# Mutations in a minibinder against rice thioredoxin M3

The target was chloroplastic thioredoxin M3 from Oryza sativa subsp. japonica.

Target sequence: CAYSPRGAKTITACSWNEYVICSDIPVLIEFWASWCGPCRMVHRIVDEIAQEYAGRIKCYKLDTDDYPQVATSYSIERIPTVLLFKDGEKTHSITGTLPKAVYVRAIEKSISDSEQ

Starting binder sequence: DPDEGLTGEERAEKAFLRKAFAEHLREDIREFRRDLREYGLEAKSRRQIIKIYAQNLEDMMRVANELIN

This is the structural model for those sequences.
């Protein structure tokens, strides 16, 4: 499975396995919905991260109203929630809108572990 | 002093995080006010906006406490 999109992209349930589970590098996914005002703040953070970490992580956004099955399978109870995946397994779950530094801290730990 | 026993690097990280959370809270309040202005005319929409931002603030404060204190 080899797909390495740059920047944050919307992902569908049909492509979940290909883009997240089979990814060669860590994956960050934002779970959101249009009624979620706070999700706008995380959108901006995720877009910045996608640019800064291009080629080192993949960043996606998943609309939970369009694909509730995926959100349910990962027990997403509140949004926004950001999940990090490494080697097809969830390594971090961050709920709420937090400063970019919190997300970056989790990302750096995931990359550091992978590169060692 | 909640910083007792910390290295200089650890103190710097916590100071950075305190600033980051403070700035983020200000942004959160701005977004809350924006949503109330744009969508809060109906009572049902207003209650939902308040609920969502209250939950968000609660989550933010919990994480801030875990990382800083």
């Amino acid at each position: 499975c080899a797909y390495s999109p740059r920047g944050a992209k919307t992902i569908t349930a049909c492509s979940w396995n290909e883009y997240v589970i089979c990814s060669d590098i860590p994956v960050l996914i934002e779970f959101w919905a249009s009624w979620c005002g706070p999700c706008r703040m995380v959108h901006r953070i995720v877009d910045e991260i996608a640019q800064e970490y291009a080629g080192r992580i993949k960043c996606y956004k998943l609309d939970t109203d369009d694909y509730p099955q995926v959100a349910t399978s990962y027990s997403i109870e509140r949004i926004p929630t950001v999940l990090l995946f490494k080697d097809g397994e969830k390594t971090h779950s961050i709920t709420g809108t937090l400063p970019k530094a919190v997300y970056v801290r989790a990302i750096e730990k995931s990359i550091s572990d992978s590169e060692q | 002093d909640p910083d007792e026993g910390l290295t200089g690097e650890e103190r710097a990280e916590k100071a950075f995080l305190r600033k980051a959370f403070a700035e983020h809270l200000r942004e959160d309040i701005r977004e809350f006010r924006r949503d109330l202005r744009e969508y809060g005319l109906e009572a049902k929409s207003r209650r939902q906006i308040i609920k969502i931002y209250a939950q968000n603030l609660e989550d933010m404060m919990r994480v801030a406490n875990e990382l800083i204190n």

Every structure and every effect on binding came from computation rather than measurement.

## Mutant 1: p.Arg34Glu, p.Ser45Val, p.Leu67Phe

This combination was computed to be strongly unfavorable relative to the starting design. Binder Arg34 had sat near the like-charged target Arg40, Ser45 had no steady contact, and Leu67 had grazed target Val102 and Arg105. The mutant could not be placed reliably, so any benefit of an acid near Arg40 remained unseen.

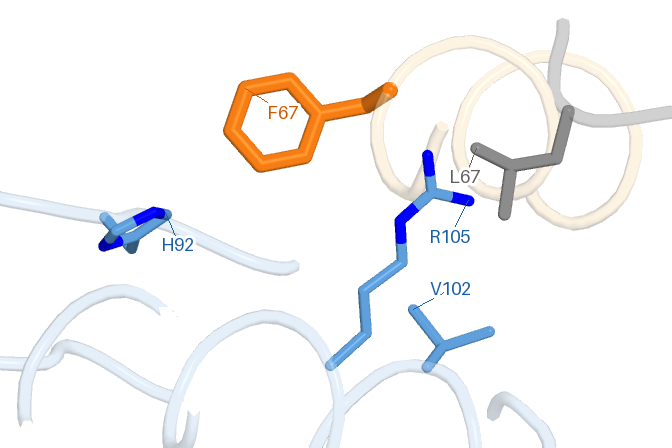
Binder p.Leu67Phe is laid onto the earlier pose, with the old side chain gray, the new one orange, and target His92, Val102 and Arg105 blue. Each close-up shows one of several predicted models, with close polar atoms joined by dashes; the description keeps to bonds found in a majority of the models.

## Mutant 2: p.His24Trp, p.Arg34Gln, p.Asp59Glu

By the score, this mutant was far inferior to the start. Binder His24 had hydrogen-bonded to the backbone of target Thr97 and Leu98, Arg34 had neighbored target Arg40, and Asp59 had formed a salt bridge with target Arg78. No dependable pose emerged. Tryptophan may have been too bulky for that target loop, but it was not tested alone.

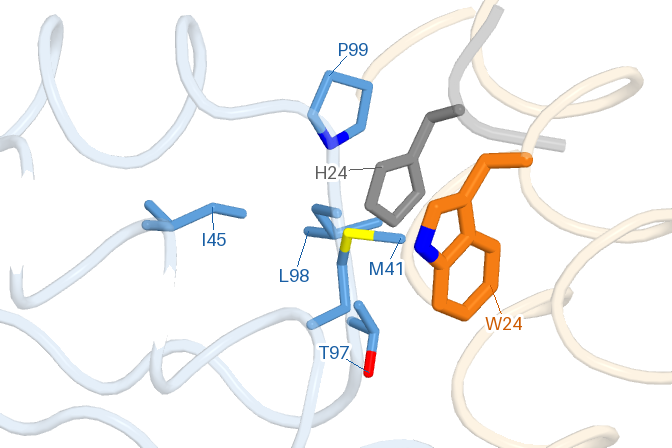
Binder p.His24Trp is shown with target Met41, Ile45, Thr97, Leu98 and Pro99.

## Mutant 3: p.Gly8Glu

The mutation was computed to be about neutral. Neither glycine nor glutamate at this position in binder helix 1 made steady contact with the target, which probably explained the indifference. The starting design was kept.

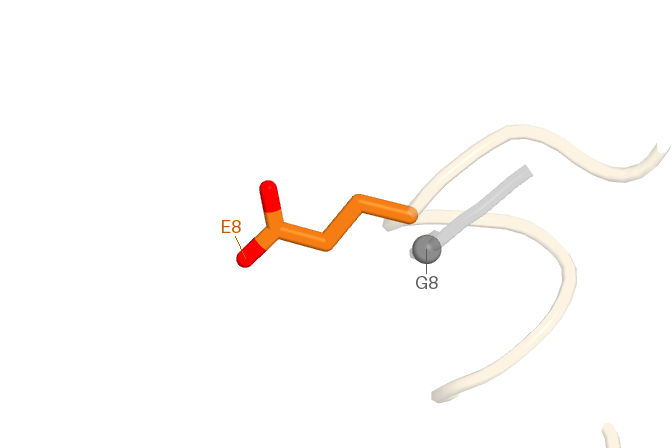
Binder p.Gly8Glu is shown, with no target residue near enough to draw.

## Mutant 4: p.Phe21Ile, p.Arg34Asn, p.Val63Ile

Binding was expected to be about as strong as at the start. Binder Ile63 kept valine's contact with target Leu98 and added Ile94 and Thr95, whereas binder Ile21 held target Pro99 but lost Val102. Binder Asn34 removed the like charge beside target Arg40. Elsewhere, binder Asp28 gained a hydrogen bond to target Thr97 while His24 lost one. Gains and losses may have canceled, and nothing was carried forward.

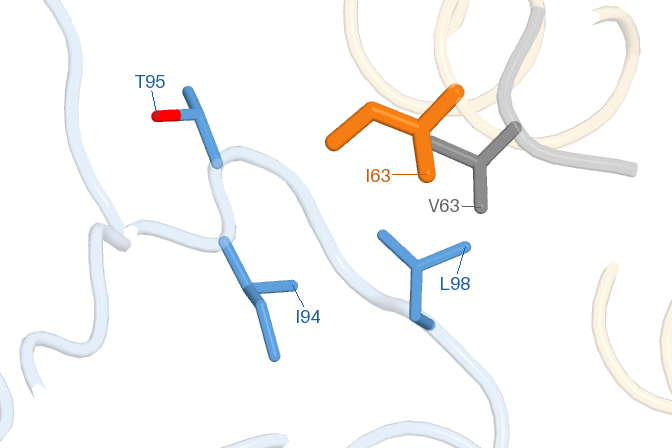
Binder p.Val63Ile appears beside target Ile94, Thr95 and Leu98.

## Mutant 5: p.Glu31Leu, p.Arg62Leu, p.Leu67Phe

This mutant was expected to be a weaker binder than the start. Binder Glu31 had formed salt bridges with target Arg40 and Arg44, which leucine could not supply. That loss may have outweighed any relief from removing binder Arg62 beside target Arg78, although the pose was uncertain and the role of binder Phe67 unresolved.

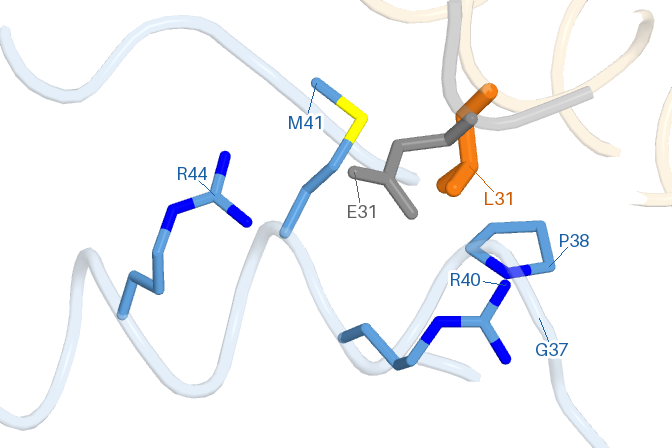
Binder p.Glu31Leu is drawn with target Gly37, Pro38, Arg40, Met41 and Arg44.

## Mutant 6: p.Leu17Glu

This single mutation was computed to be highly unfavorable. Binder Leu17 had only brushed target Ala101 and Arg105, yet the mutant had no trustworthy pose. Such light contacts did not explain the result. Possibly the leucine supported the binder's own hydrophobic packing, where a charge would be costly.

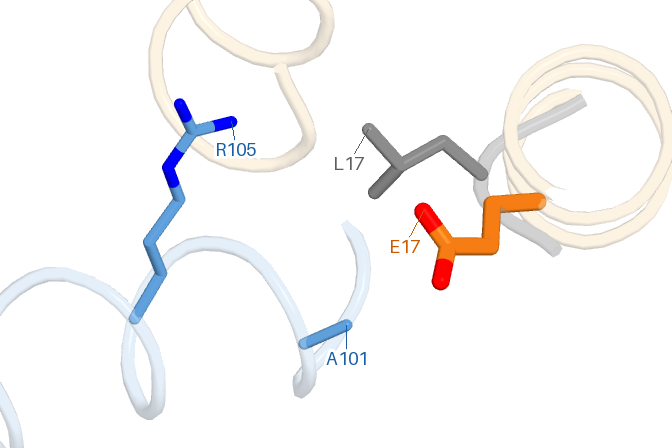
Binder p.Leu17Glu is overlaid on the earlier pose, near target Ala101 and Arg105.

## Mutant 7: p.Phe16Leu, p.Gln55Gly, p.Leu67Val

The mutant was inferior to the start by the score. Binder Leu16 lost the packing that phenylalanine had made on target Ala101, Val67 grazed only target Arg105, and Gly55 remained marginal to target Arg78. Binder His24 also lost a hydrogen bond to target Thr97, while gaining contact with Met41. Smaller side chains and a flexible glycine within helix 2 could each have contributed.

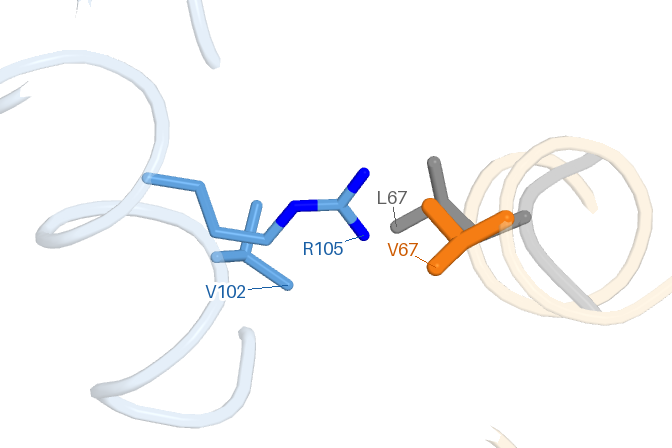
Binder p.Leu67Val is shown with target Val102 and Arg105.

## Mutant 8: p.Gln55Trp

The score put this mutant roughly level with the start. Binder Trp55 packed against target Arg78, which glutamine had scarcely reached, and further packing appeared on target Thr95, Leu98 and Val102. Aromatic rings often suit arginine, but the extra contact brought no clear predicted gain, and the mutation was dropped.

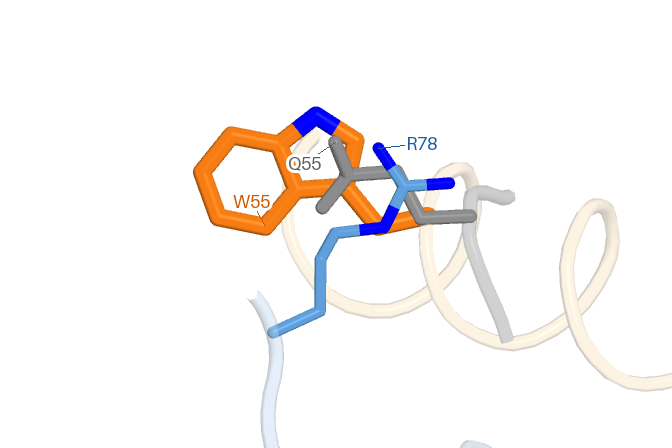
Binder p.Gln55Trp appears next to target Arg78.

## Mutant 9: p.Glu27Phe, p.Asp35Ser, p.Asp59Val

A much weaker binder than the start was expected from these mutations. Binder Glu27, Asp35 and Asp59 had formed salt bridges with target Arg44, Arg40 and Arg78, respectively. With all of them neutralized, no reliable complex was predicted. Lost charge pairing was the likely cause, though the share of each acid was unknown.

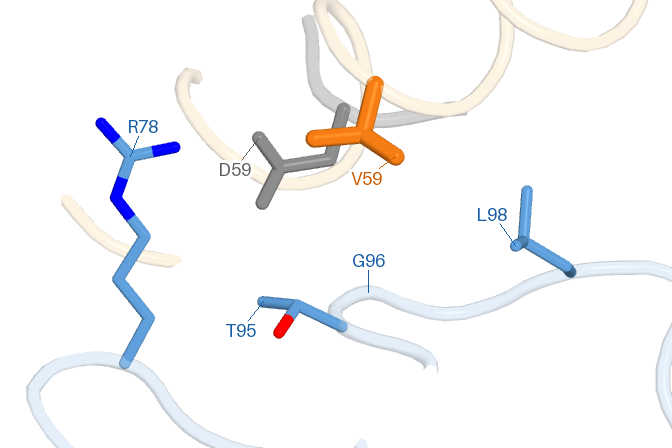
Binder p.Asp59Val is drawn with target Arg78, Thr95, Gly96 and Leu98.

## Mutant 10: p.Ile52His, p.Asn56Met, p.Arg62Tyr

These helix 2 mutations were computed to be very unfavorable. Binder Ile52 had rested on target Trp35 and Pro38, Asn56 had hydrogen-bonded to target Thr97, and Arg62 had lain near target Arg78. The new contacts could not be established. A more polar residue at 52 and the loss of the amide at 56 were both plausible liabilities.

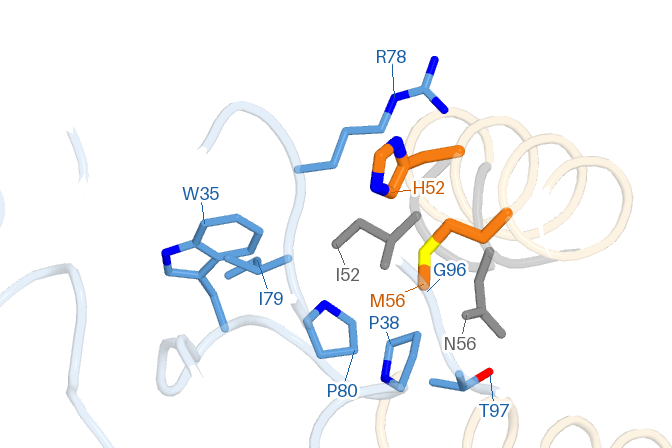
Binder p.Asn56Met and p.Ile52His are shown with target Trp35, Pro38, Arg78, Ile79, Pro80, Gly96 and Thr97.

## Mutant 11: p.Glu27Arg, p.Tyr53Phe, p.Met60Gly

Against the start, this mutant was far inferior by the score. Binder Glu27 had paired with target Arg44, Tyr53 had covered target Gly37 and Pro38, and Met60 had leaned on target Leu98. Charge reversal, a missing hydroxyl or lost hydrophobic bulk might have been responsible, but the pose was too uncertain to tell.

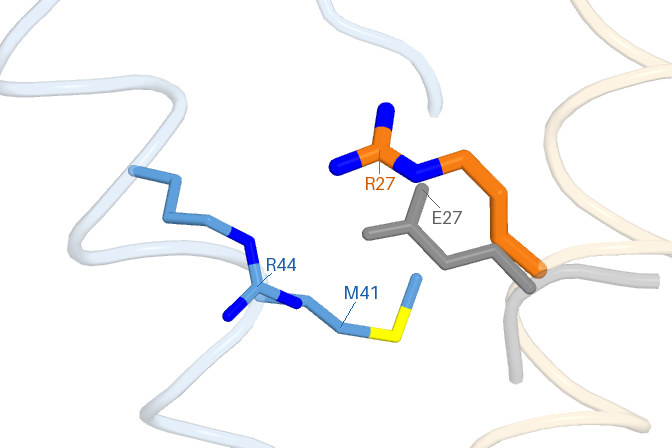
Binder p.Glu27Arg appears beside target Met41 and Arg44.

## Mutant 12: p.Gln48Phe, p.Gln55Glu, p.Glu58Lys

Together these mutations were computed to be favorable, and all were carried forward in the best design so far. Binder Phe48 packed against target Trp35, where glutamine had made no steady contact. Binder Glu55 and Lys58 did not engage the target, though their spacing could have allowed a helix-stabilizing ion pair. Packing also grew on target Met41, Thr95 and Val102, while binder His24 lost a hydrogen bond to target Thr97. The aromatic contact may have helped, but was not isolated.

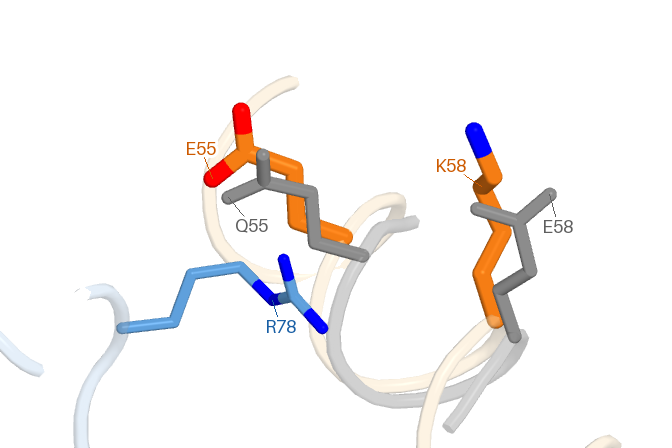
Binder p.Gln55Glu and p.Glu58Lys are drawn with target Arg78.

## Mutant 13: p.Glu31Ala

The alanine mutant was expected to bind more weakly than mutant 12. Binder Glu31 had bridged target Arg40 and Arg44 and packed against Met41, whereas Ala31 made no steady contact. As a lone mutation, it pointed directly to the value of this glutamate.

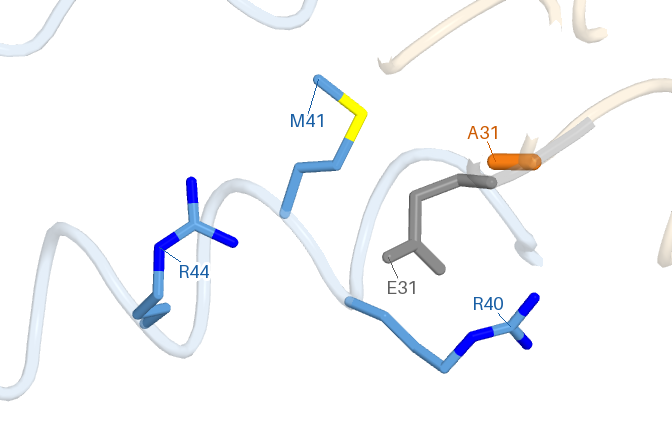
Binder p.Glu31Ala is shown with target Arg40, Met41 and Arg44.

## Mutant 14: p.Glu31Arg

Reversing the charge gave a design inferior to mutant 12 by the score. Binder Arg31 still packed against target Met41, but the salt bridges gave way to a positive charge near target Arg44. Taken with the alanine result, this suggested that position 31 needed negative charge and that length alone was insufficient.

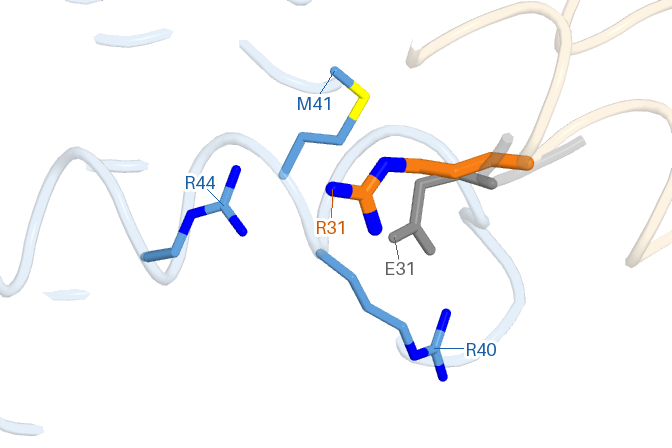
Binder p.Glu31Arg appears with target Arg40, Met41 and Arg44.

## Mutant 15: p.Glu13Leu, p.Phe21Tyr, p.Asn56Asp

Relative to mutant 12, the set was computed to be strongly unfavorable. Binder Glu13 had paired with target Arg105, Phe21 had contacted target Leu98, Pro99 and Val102, and Asn56 had hydrogen-bonded to target Thr97. No credible pose remained. Aspartate lacks asparagine's side-chain hydrogen-bond donor, which offered one explanation alongside the lost salt bridge and added hydroxyl.

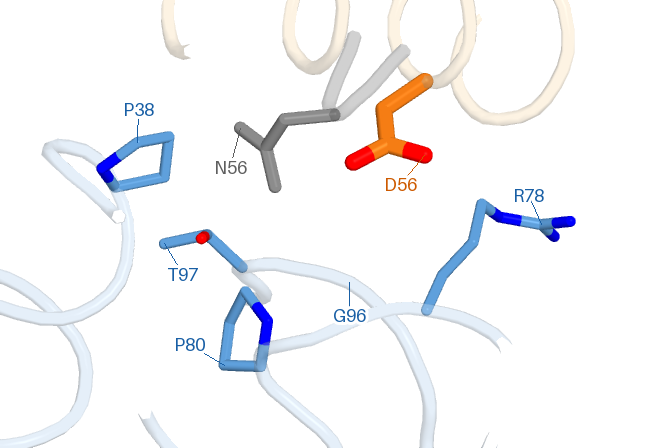
Binder p.Asn56Asp is laid onto the earlier pose, with target Pro38, Arg78, Pro80, Gly96 and Thr97.

## Mutant 16: p.Arg34Ala, p.Phe48Glu, p.Met60Glu

Weaker binding was expected than for the best design so far. Binder Glu48 lost the packing on target Trp35, and Glu60 only skimmed target Thr97 and Leu98, where methionine had packed against the leucine. Binder Ala34 gave up both repulsion and packing at target Arg40. The acids probably suited the nonpolar patches poorly, despite the target's many nearby arginines.

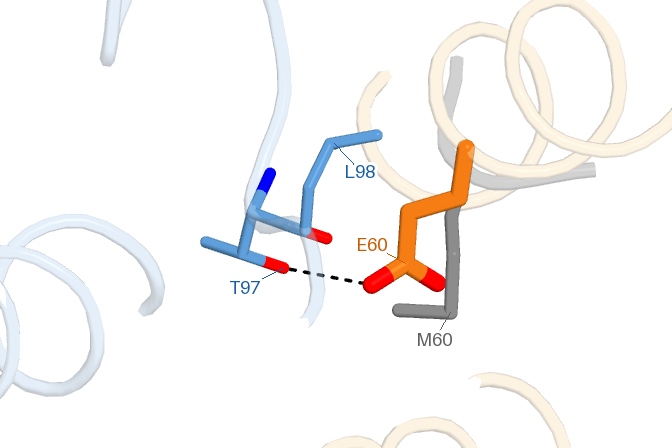
Binder p.Met60Glu is drawn beside target Thr97 and Leu98.

## Mutant 17: p.Phe21Tyr, p.Tyr53Phe, p.Leu67Lys

The score rated this mutant far inferior to mutant 12. Binder Phe21 and Leu67 had both met target Val102, and Tyr53 had lain over target Gly37 and Pro38. The new arrangement was unresolved. Added polarity near Val102 may have hurt, but each aromatic swap had also appeared in an earlier, strongly unfavorable set, so no single cause stood out.

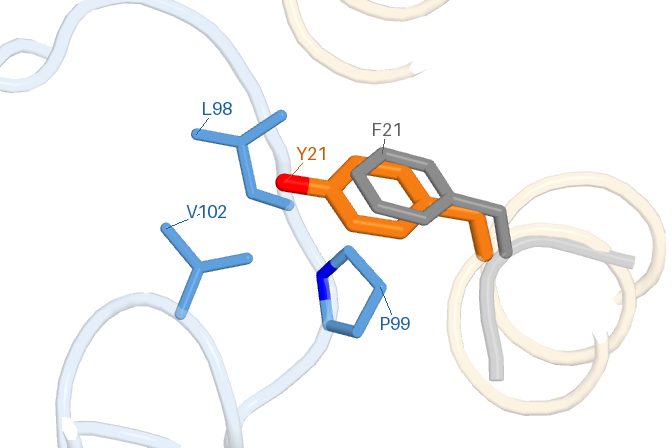
Binder p.Phe21Tyr is overlaid on the earlier pose, with target Leu98, Pro99 and Val102.

## Mutant 18: p.His24Ile

This mutant was expected to be a much stronger binder than mutant 12 and became the best design so far. Binder Ile24 kept packing against target Thr97 and Pro99, but lost histidine's backbone hydrogen bonds and its contacts with target Met41 and Leu98. Binder Met60 gained target Thr97, while Leu67 left target Val102. The contacts did not explain so large a gain; isoleucine may simply have been cheaper to bury than a polar ring.

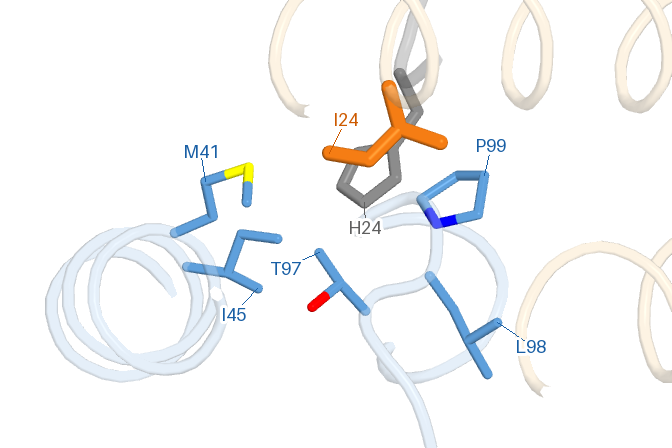
Binder p.His24Ile is shown with target Met41, Ile45, Thr97, Leu98 and Pro99.

## Mutant 19: p.Ile24His, p.Asp28Phe, p.Phe48Arg

The combination was superior to mutant 18 by the score, and all its mutations were kept. Binder His24 regained hydrogen bonds to target Thr97 and Leu98. Binder Phe28 packed against target Met41 and Thr97, where aspartate had reached only Met41, and binder Arg48 preserved the contact with target Trp35.

Elsewhere, binder Glu31 regained its salt bridge with target Arg44, Glu55 met target Arg78, and Asn56 traded a hydrogen bond to target Thr97 for one to the Ile79 backbone. Replacing an acid with an aromatic ring beside Met41 may have made a better setting for histidine, but the effects were not separated.

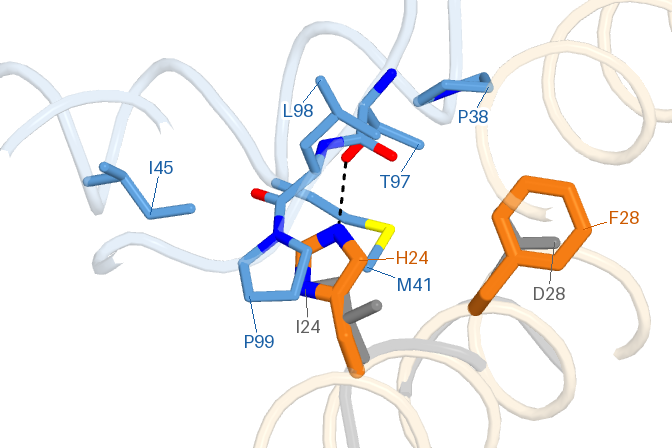
Binder p.Ile24His and p.Asp28Phe are drawn with target Pro38, Met41, Ile45, Thr97, Leu98 and Pro99.

## The final design

Mutant 19 was the best overall, with a confidently modelled interface, and was expected to bind far more strongly than the start. Its net mutations were p.Asp28Phe, p.Gln48Arg, p.Gln55Glu and p.Glu58Lys.

Final binder sequence: DPDEGLTGEERAEKAFLRKAFAEHLREFIREFRRDLREYGLEAKSRRRIIKIYAENLKDMMRVANELIN

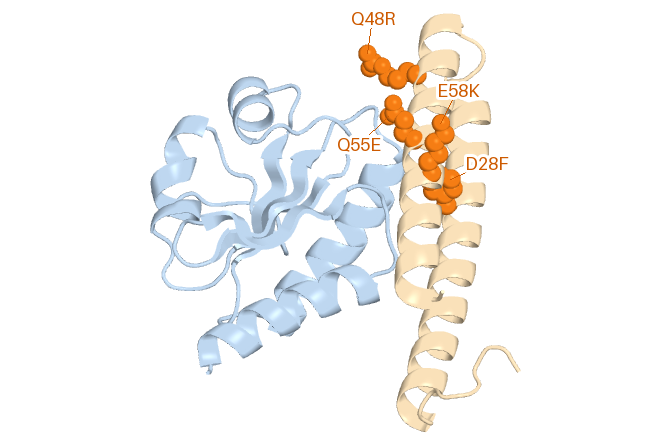
The whole final complex shows the target in pale blue and the binder in pale orange, with side chains that differ from the start as orange spheres.

## What the predictions favored

The predictions favored a largely nonpolar center over target Met41 and the Thr97 to Pro99 loop, supplied by binder Ala20, Phe21, Phe28, Met60 and Val63. At binder position 24, isoleucine was much preferred alongside Asp28, while histidine served in the best design alongside Phe28 and Arg48. Binder Asn56 provided a neutral amide for bonding to the target backbone.

Around target Trp35, Gly37 and Pro38, the favored designs kept binder Ile52 and Tyr53 and had a large side chain at 48, either phenylalanine or arginine, against the tryptophan. They also matched target arginines with binder acids: Glu13 for Arg105, Glu27 and Glu31 for Arg44, Glu31 and Asp35 for Arg40, and Asp59 for Arg78. Of these, only Glu31 was tested alone.

The clearest things to avoid were removing or reversing the charge at binder position 31 and placing an acid at Leu17. Combined mutations argued more tentatively against tryptophan at 24, glycine within helix 2, replacing Asn56, and acids facing target Trp35 or Leu98. Extra contact alone, as with binder Trp55, did not ensure stronger predicted binding.